# Substitutions in a minibinder against a Mesorhizobium peptidase A2 domain-containing protein

The target is a peptidase A2 domain-containing protein from Mesorhizobium, or possibly one domain of it.

Target sequence: MEDPYKDNMIGPEGLGRSGRLVTPSDDEDLPVVAKSLFVGAAGDISFIPALNEDEDVITVADAPVGLIVPYQVRRVMDTGTTATVFTIES

Starting binder sequence: SKKRRVVLFPFADDPLEKVKETIKRVLKPEGYEYKINIRVSNKAPKEVKEFLESFKEKNPQYDISIIVYEDNS

Every structure here, and every rise, fall or lack of change in binding, is computed rather than measured.

## Trial 1: V7I/F9Y/R25E

The binder substitutions V7I/F9Y/R25E are predicted to impair binding relative to the starting design, our first template (the best design so far). Two side chains in the binder's first strand grow slightly, and position 25 in its first helix reverses charge. Neither design is placed reliably on the target, so contacts cannot explain the loss.

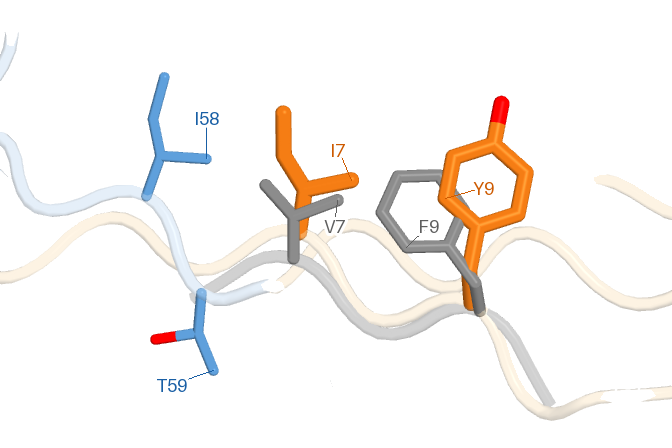
V7I/F9Y near target I58 and T59, with the old binder laid onto the new pose, old side chains gray, new ones orange and target residues blue. These views use one predicted model apiece and draw its polar contacts as dashes; a bond that most other predictions lack is treated as absent in the text.

## Trial 2: K2R/R25L

With K2R/R25L, computed binding goes down. The binder keeps a positive charge at loop position 2 but exchanges the one at helix position 25 for a hydrophobic leucine. How it sits on the target remains uncertain.

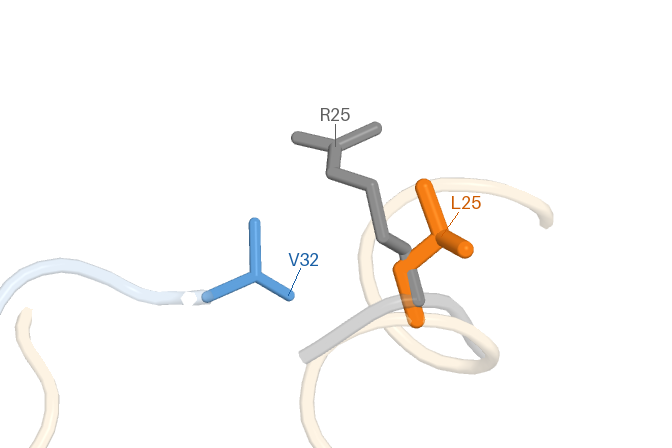
R25L and target V32, with the old binder superimposed on the new pose.

## Trial 3: R5S/F9Y/V26W

R5S/F9Y/V26W is predicted to be deleterious. The binder's first strand trades an arginine for a small serine and gains a hydroxyl on its aromatic ring at position 9, while the helix takes on a bulky tryptophan. No dependable pose shows which matters.

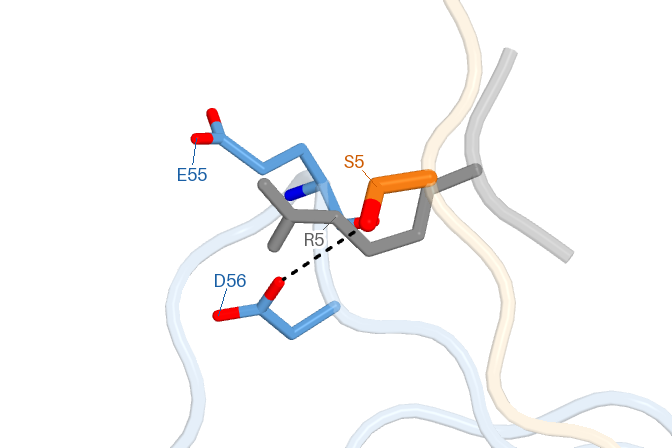
R5S near target E55 and D56, with the old binder overlaid on the new pose.

## Trial 4: K3Q/R4L/K18E

Computed binding falls with K3Q/R4L/K18E. The binder loses three positive charges, from a loop, the first strand and the helix, and gains a negative one. That may suit an acid-rich target poorly, although there are no trustworthy contacts to support the idea.

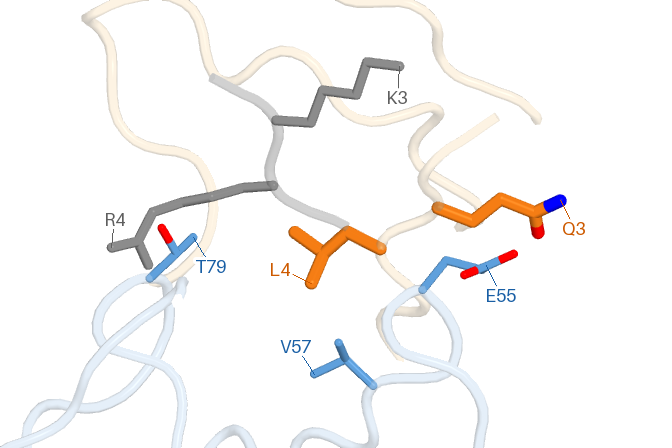
K3Q/R4L near target E55, V57 and T79, with the old binder laid onto the new pose.

## Trial 5: K3M/Y32E

K3M/Y32E is predicted to be neutral and is not carried forward. One binder loop swaps lysine for hydrophobic methionine, and another swaps an aromatic ring for an acid. With the binder's placement unresolved, a neutral result says little about either position.

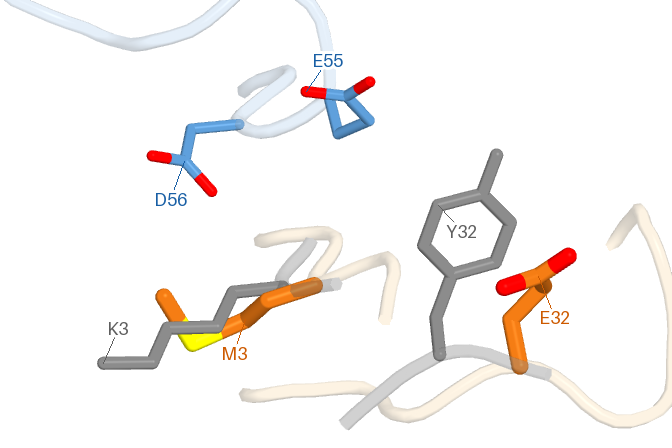
K3M/Y32E with target E55 and D56.

## Trial 6: R4I/V26R

The pair R4I/V26R is predicted to be harmful. The binder's strand loses an arginine and its helix gains one in place of a small hydrophobic residue. Net charge is unchanged, so it cannot account for this decline, and the pose is too uncertain to say what does.

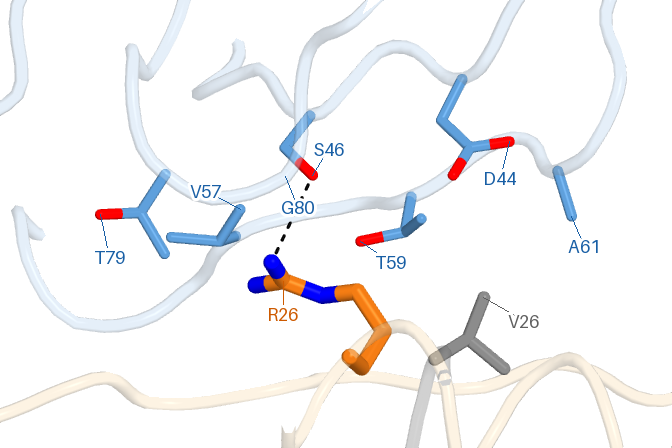
V26R with target D44, S46, V57, T59, A61, T79 and G80.

## Trial 7: K2N/R25D

K2N/R25D lowers computed binding. The binder's loop loses a charge and its helix arginine becomes an acid, still without a settled pose. All three replacements of binder R25 so far accompany a decline, which suggests a useful arginine, though none is made alone.

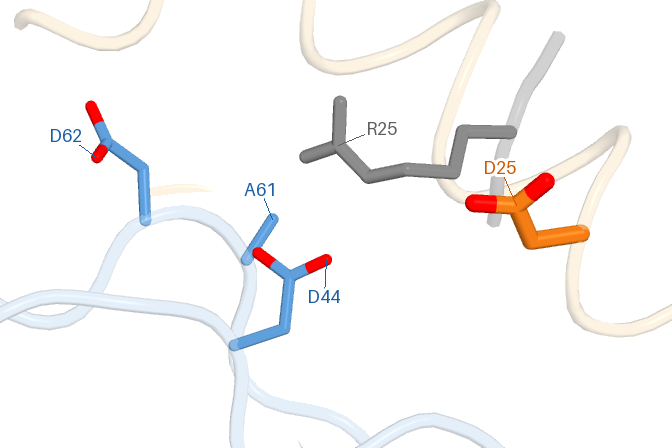
R25D with target D44, A61 and D62.

## Trial 8: K2H/K3R/V26K

K2H/K3R/V26K is predicted to impair binding. Two binder loop lysines change, and a long, charged side chain enters the helix. Contacts remain unreliable, but tryptophan, arginine and lysine at binder position 26 all appear in poorer designs, so a compact residue may fit better.

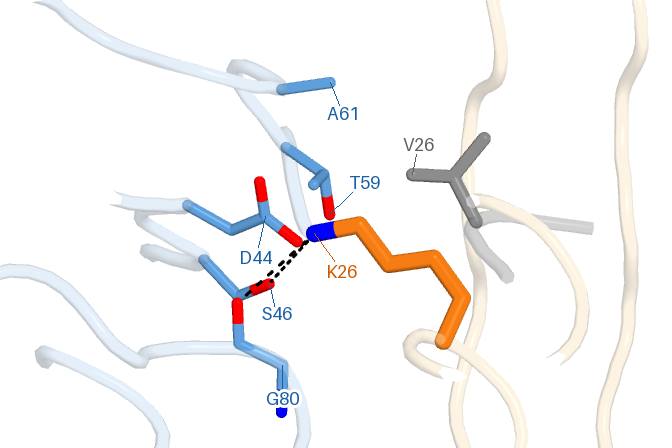
V26K with target D44, S46, T59, A61 and G80.

## Trial 9: R5E/F9N

Computed binding drops with R5E/F9N. The binder's first strand reverses one charge and exchanges a hydrophobic ring for a small polar amide. No credible pose explains the result, and the starting design remains the template.

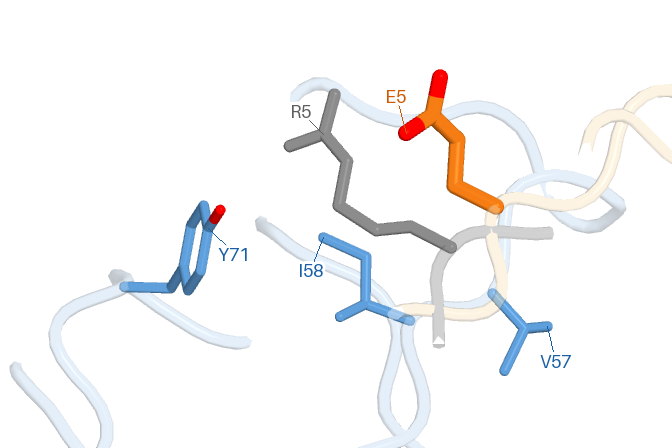
R5E with target V57, I58 and Y71.

## Trial 10: R5N/N42D

R5N/N42D is predicted to be beneficial, and this design becomes the template. For the first time, the binder has a well-defined position. Binder N5 forms backbone-to-backbone hydrogen bonds with target V57 and T59 and rests against target I58, the pattern of two strands pairing side by side.

Binder D42, in a loop, makes no lasting target contact. R5N is therefore the likelier contributor, but the two are not tested separately. Arginine can form the same backbone bonds, so they do not themselves explain a preference for asparagine.

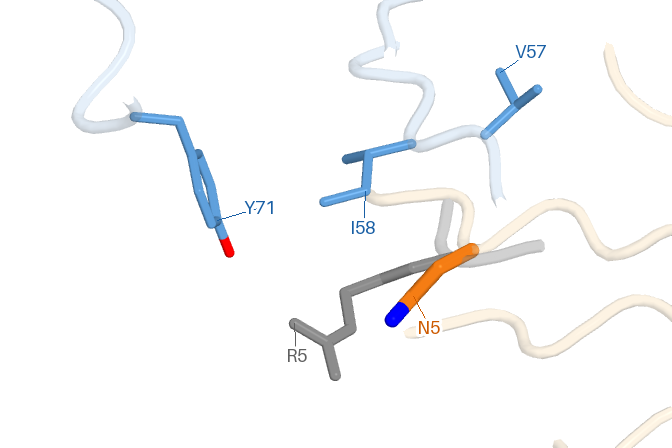
R5N with target V57, I58 and Y71.

## Trial 11: P10N/D13G

With P10N/D13G, computed binding goes up sharply, and both substitutions join the template. Neither binder position, 10 in the first strand or 13 in the following loop, holds a steady target contact before or after.

The interface changes elsewhere. Binder R4 gives up a hydrogen bond to target S46 and gains a backbone bond with target E55 and a salt bridge with target D56. Binder K3 loses its backbone pairing with target E55 and V57 and instead hydrogen-bonds to the backbone of target D54.

This looks like a shift in strand register, meaning which residues face each other. Proline lacks a backbone NH and restricts the chain, whereas glycine is flexible, so the substitutions may together let the strand settle differently.

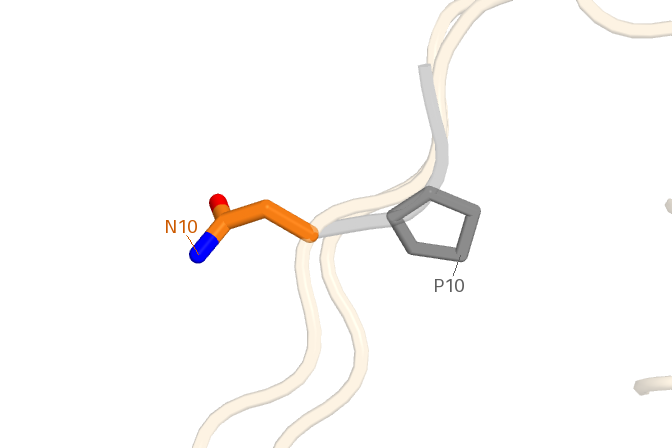
P10N, with no target residue near enough to be drawn.

## Trial 12: N5K/R25K

N5K/R25K is predicted to be strongly deleterious. In the template, binder N5 lies against target V57 and hydrogen-bonds to target T59, while binder R25 forms salt bridges with target D44 and D62. The variant can no longer be placed reliably.

Lysine keeps arginine's charge but lacks its broad guanidinium group, which may be needed to span two acids. It also mimics asparagine's short, neutral amide poorly. Either substitution could be responsible.

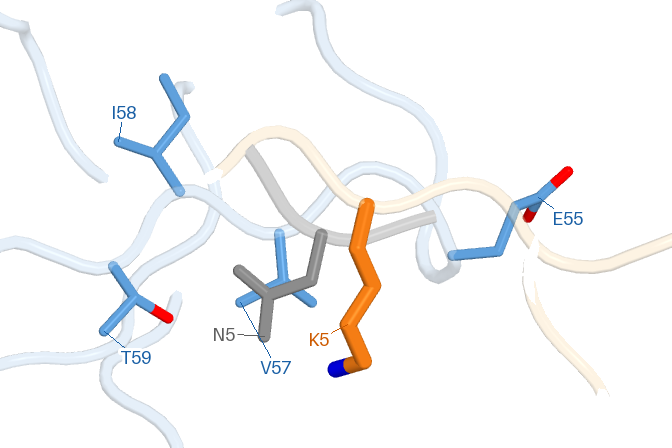
N5K with target E55, V57, I58 and T59.

## Trial 13: K3Y/N5Q

K3Y/N5Q sends computed binding down. Binder Y3 keeps the lysine's contact with target E55 and adds target V57 and M77, but loses the hydrogen bond to the backbone of target D54. Binder Q5 retains the asparagine's contacts with target V57 and T59.

Extra packing thus does not guarantee a gain. The cost may lie in removing a positive charge beside target acids, or in accommodating the longer amide.

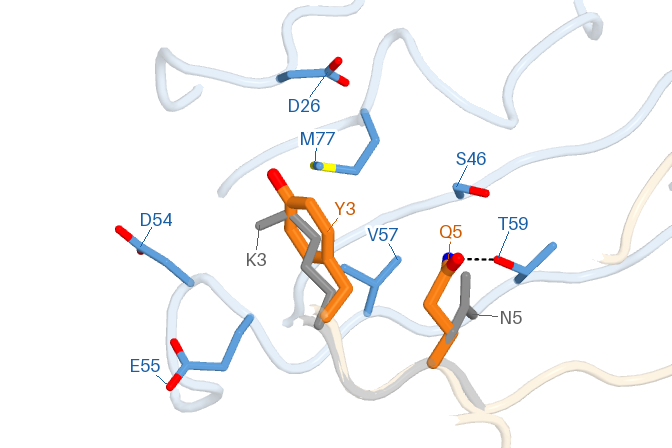
K3Y/N5Q with target D26, S46, D54, E55, V57, T59 and M77.

## Trial 14: K3N/L8D/K18N

K3N/L8D/K18N is predicted to be very harmful, and the defined pose disappears. In the template, binder K3 touches target D54 and E55, binder L8 pairs its backbone with target T59 and A61, and binder K18 has no stable target partner.

Aspartate is a poor strand former, so L8D may undermine the pairing. The loss of two lysines could also contribute.

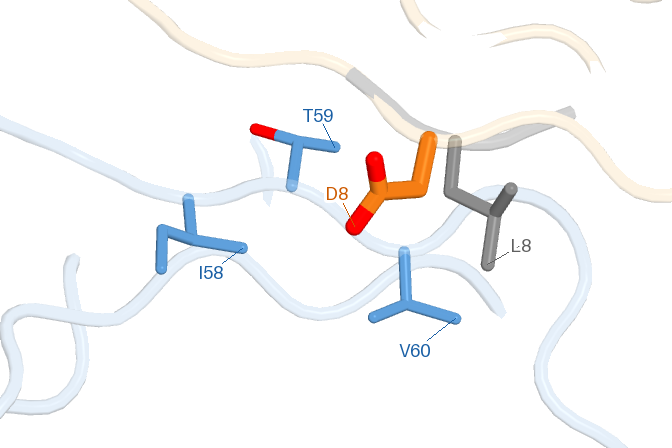
L8D with target I58, T59 and V60.

## Trial 15: K2Q/K3E/L8A

Computed binding falls steeply with K2Q/K3E/L8A, leaving the binder's placement uncertain. In the template, binder K2 only grazes target E55, but binder K3 rests against it, so a glutamate there could be repelled.

Alanine at binder position 8 could in principle keep the backbone bonds to target T59 and A61. Like aspartate, however, it is less hydrophobic than leucine and may support the strand less well.

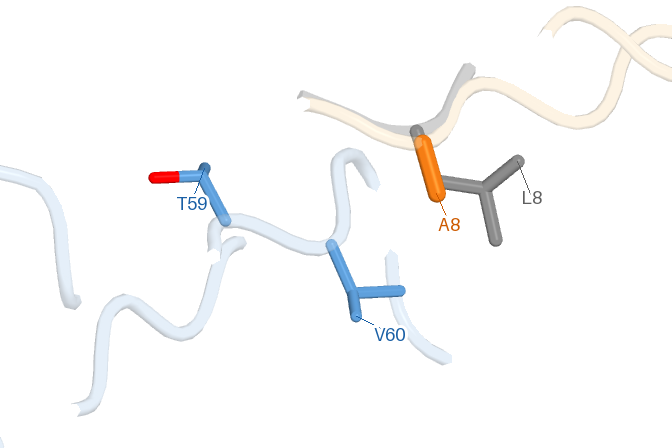
L8A with target T59 and V60.

## Trial 16: K18H/V26K

K18H/V26K is predicted to impair binding severely, and no reliable pose survives. In the template's helix, K18 makes no persistent target contact, while V26 lightly brushes target D44, T59 and A61. Lysine may be too long for that space, consistent with the earlier large residues at binder position 26, though K18H cannot be excluded.

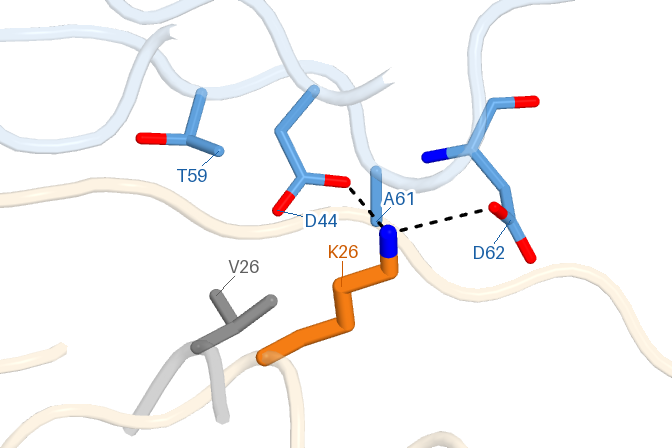
V26K with target D44, T59, A61 and D62.

## Trial 17: V6T/L8I/E30K

V6T/L8I/E30K is predicted to improve binding, and all three substitutions are kept. Binder T6 preserves the backbone bonds with target V57 and T59, and binder I8 those with target T59 and A61. Binder loop position 30 has no steady target contact in either design.

Elsewhere, binder V26 now packs against target A61 and binder P29 against target T79, while binder K3 loses its hydrogen bond to target D54. Isoleucine's beta-branched side chain may steady the strand, threonine retains valine's branching, and E30K may complement the target's negative charge. Their contributions cannot be separated.

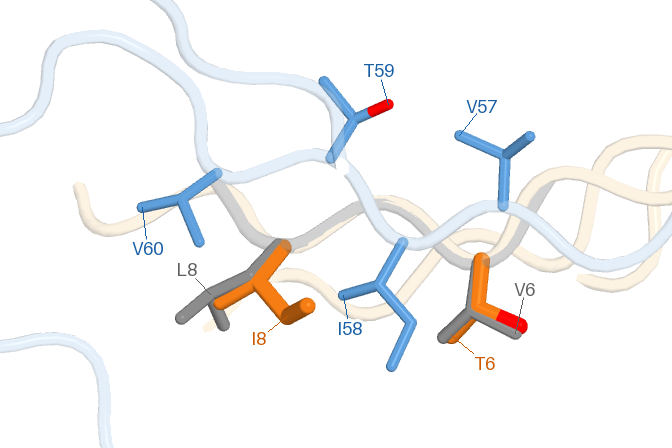
V6T/L8I with target V57, I58, T59 and V60.

## The final design and what the target favors

The best design carries R5N/V6T/L8I/P10N/D13G/E30K/N42D, from trials 10, 11 and 17. Its interface is modelled with confidence, and its computed binding is far above that of the starting design.

Final binder sequence: SKKRNTVIFNFAGDPLEKVKETIKRVLKPKGYEYKINIRVSDKAPKEVKEFLESFKEKNPQYDISIIVYEDNS

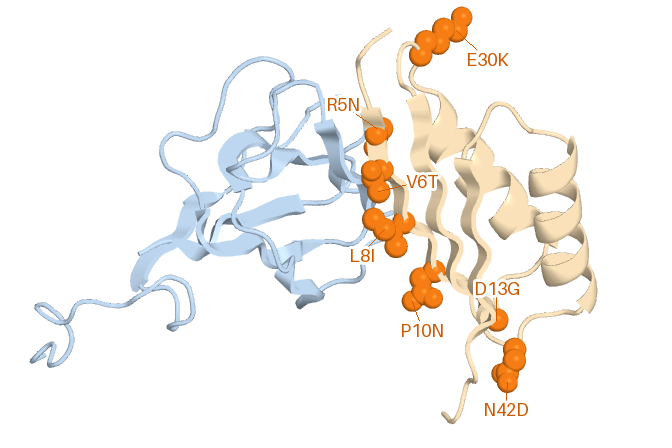
The final complex, with the target pale blue, the binder pale orange and side chains that differ from the start as orange spheres.

The predictions favor a binder strand whose positions 4, 6 and 8 pair backbone to backbone with target E55, V57, T59 and A61. Strand-forming residues appear to suit it: threonine at 6 and isoleucine or leucine at 8. Between them, binder N5 offers a short amide near target V57 and T59, while hydrophobic binder V7 and F9 lie against target T59 and A61, respectively. Binder N10 and G13 are favored as a pair, despite making no steady target contact.

Around the strand, the predictions favor positive side chains facing acids: binder K3 by target E55, binder R4 with target D56, and binder R25 with target D44 and D62. Compact binder V26 meets target A61, and binder P29 and Y32 add packing against target T79 and V57, respectively.

The predictions argue against replacing binder R25, enlarging position 26, placing aspartate or alanine at 8, putting a charge at 5, or stripping positive charge from the binder's N-terminal end. Each of these lessons is inferred from substitutions made in combination.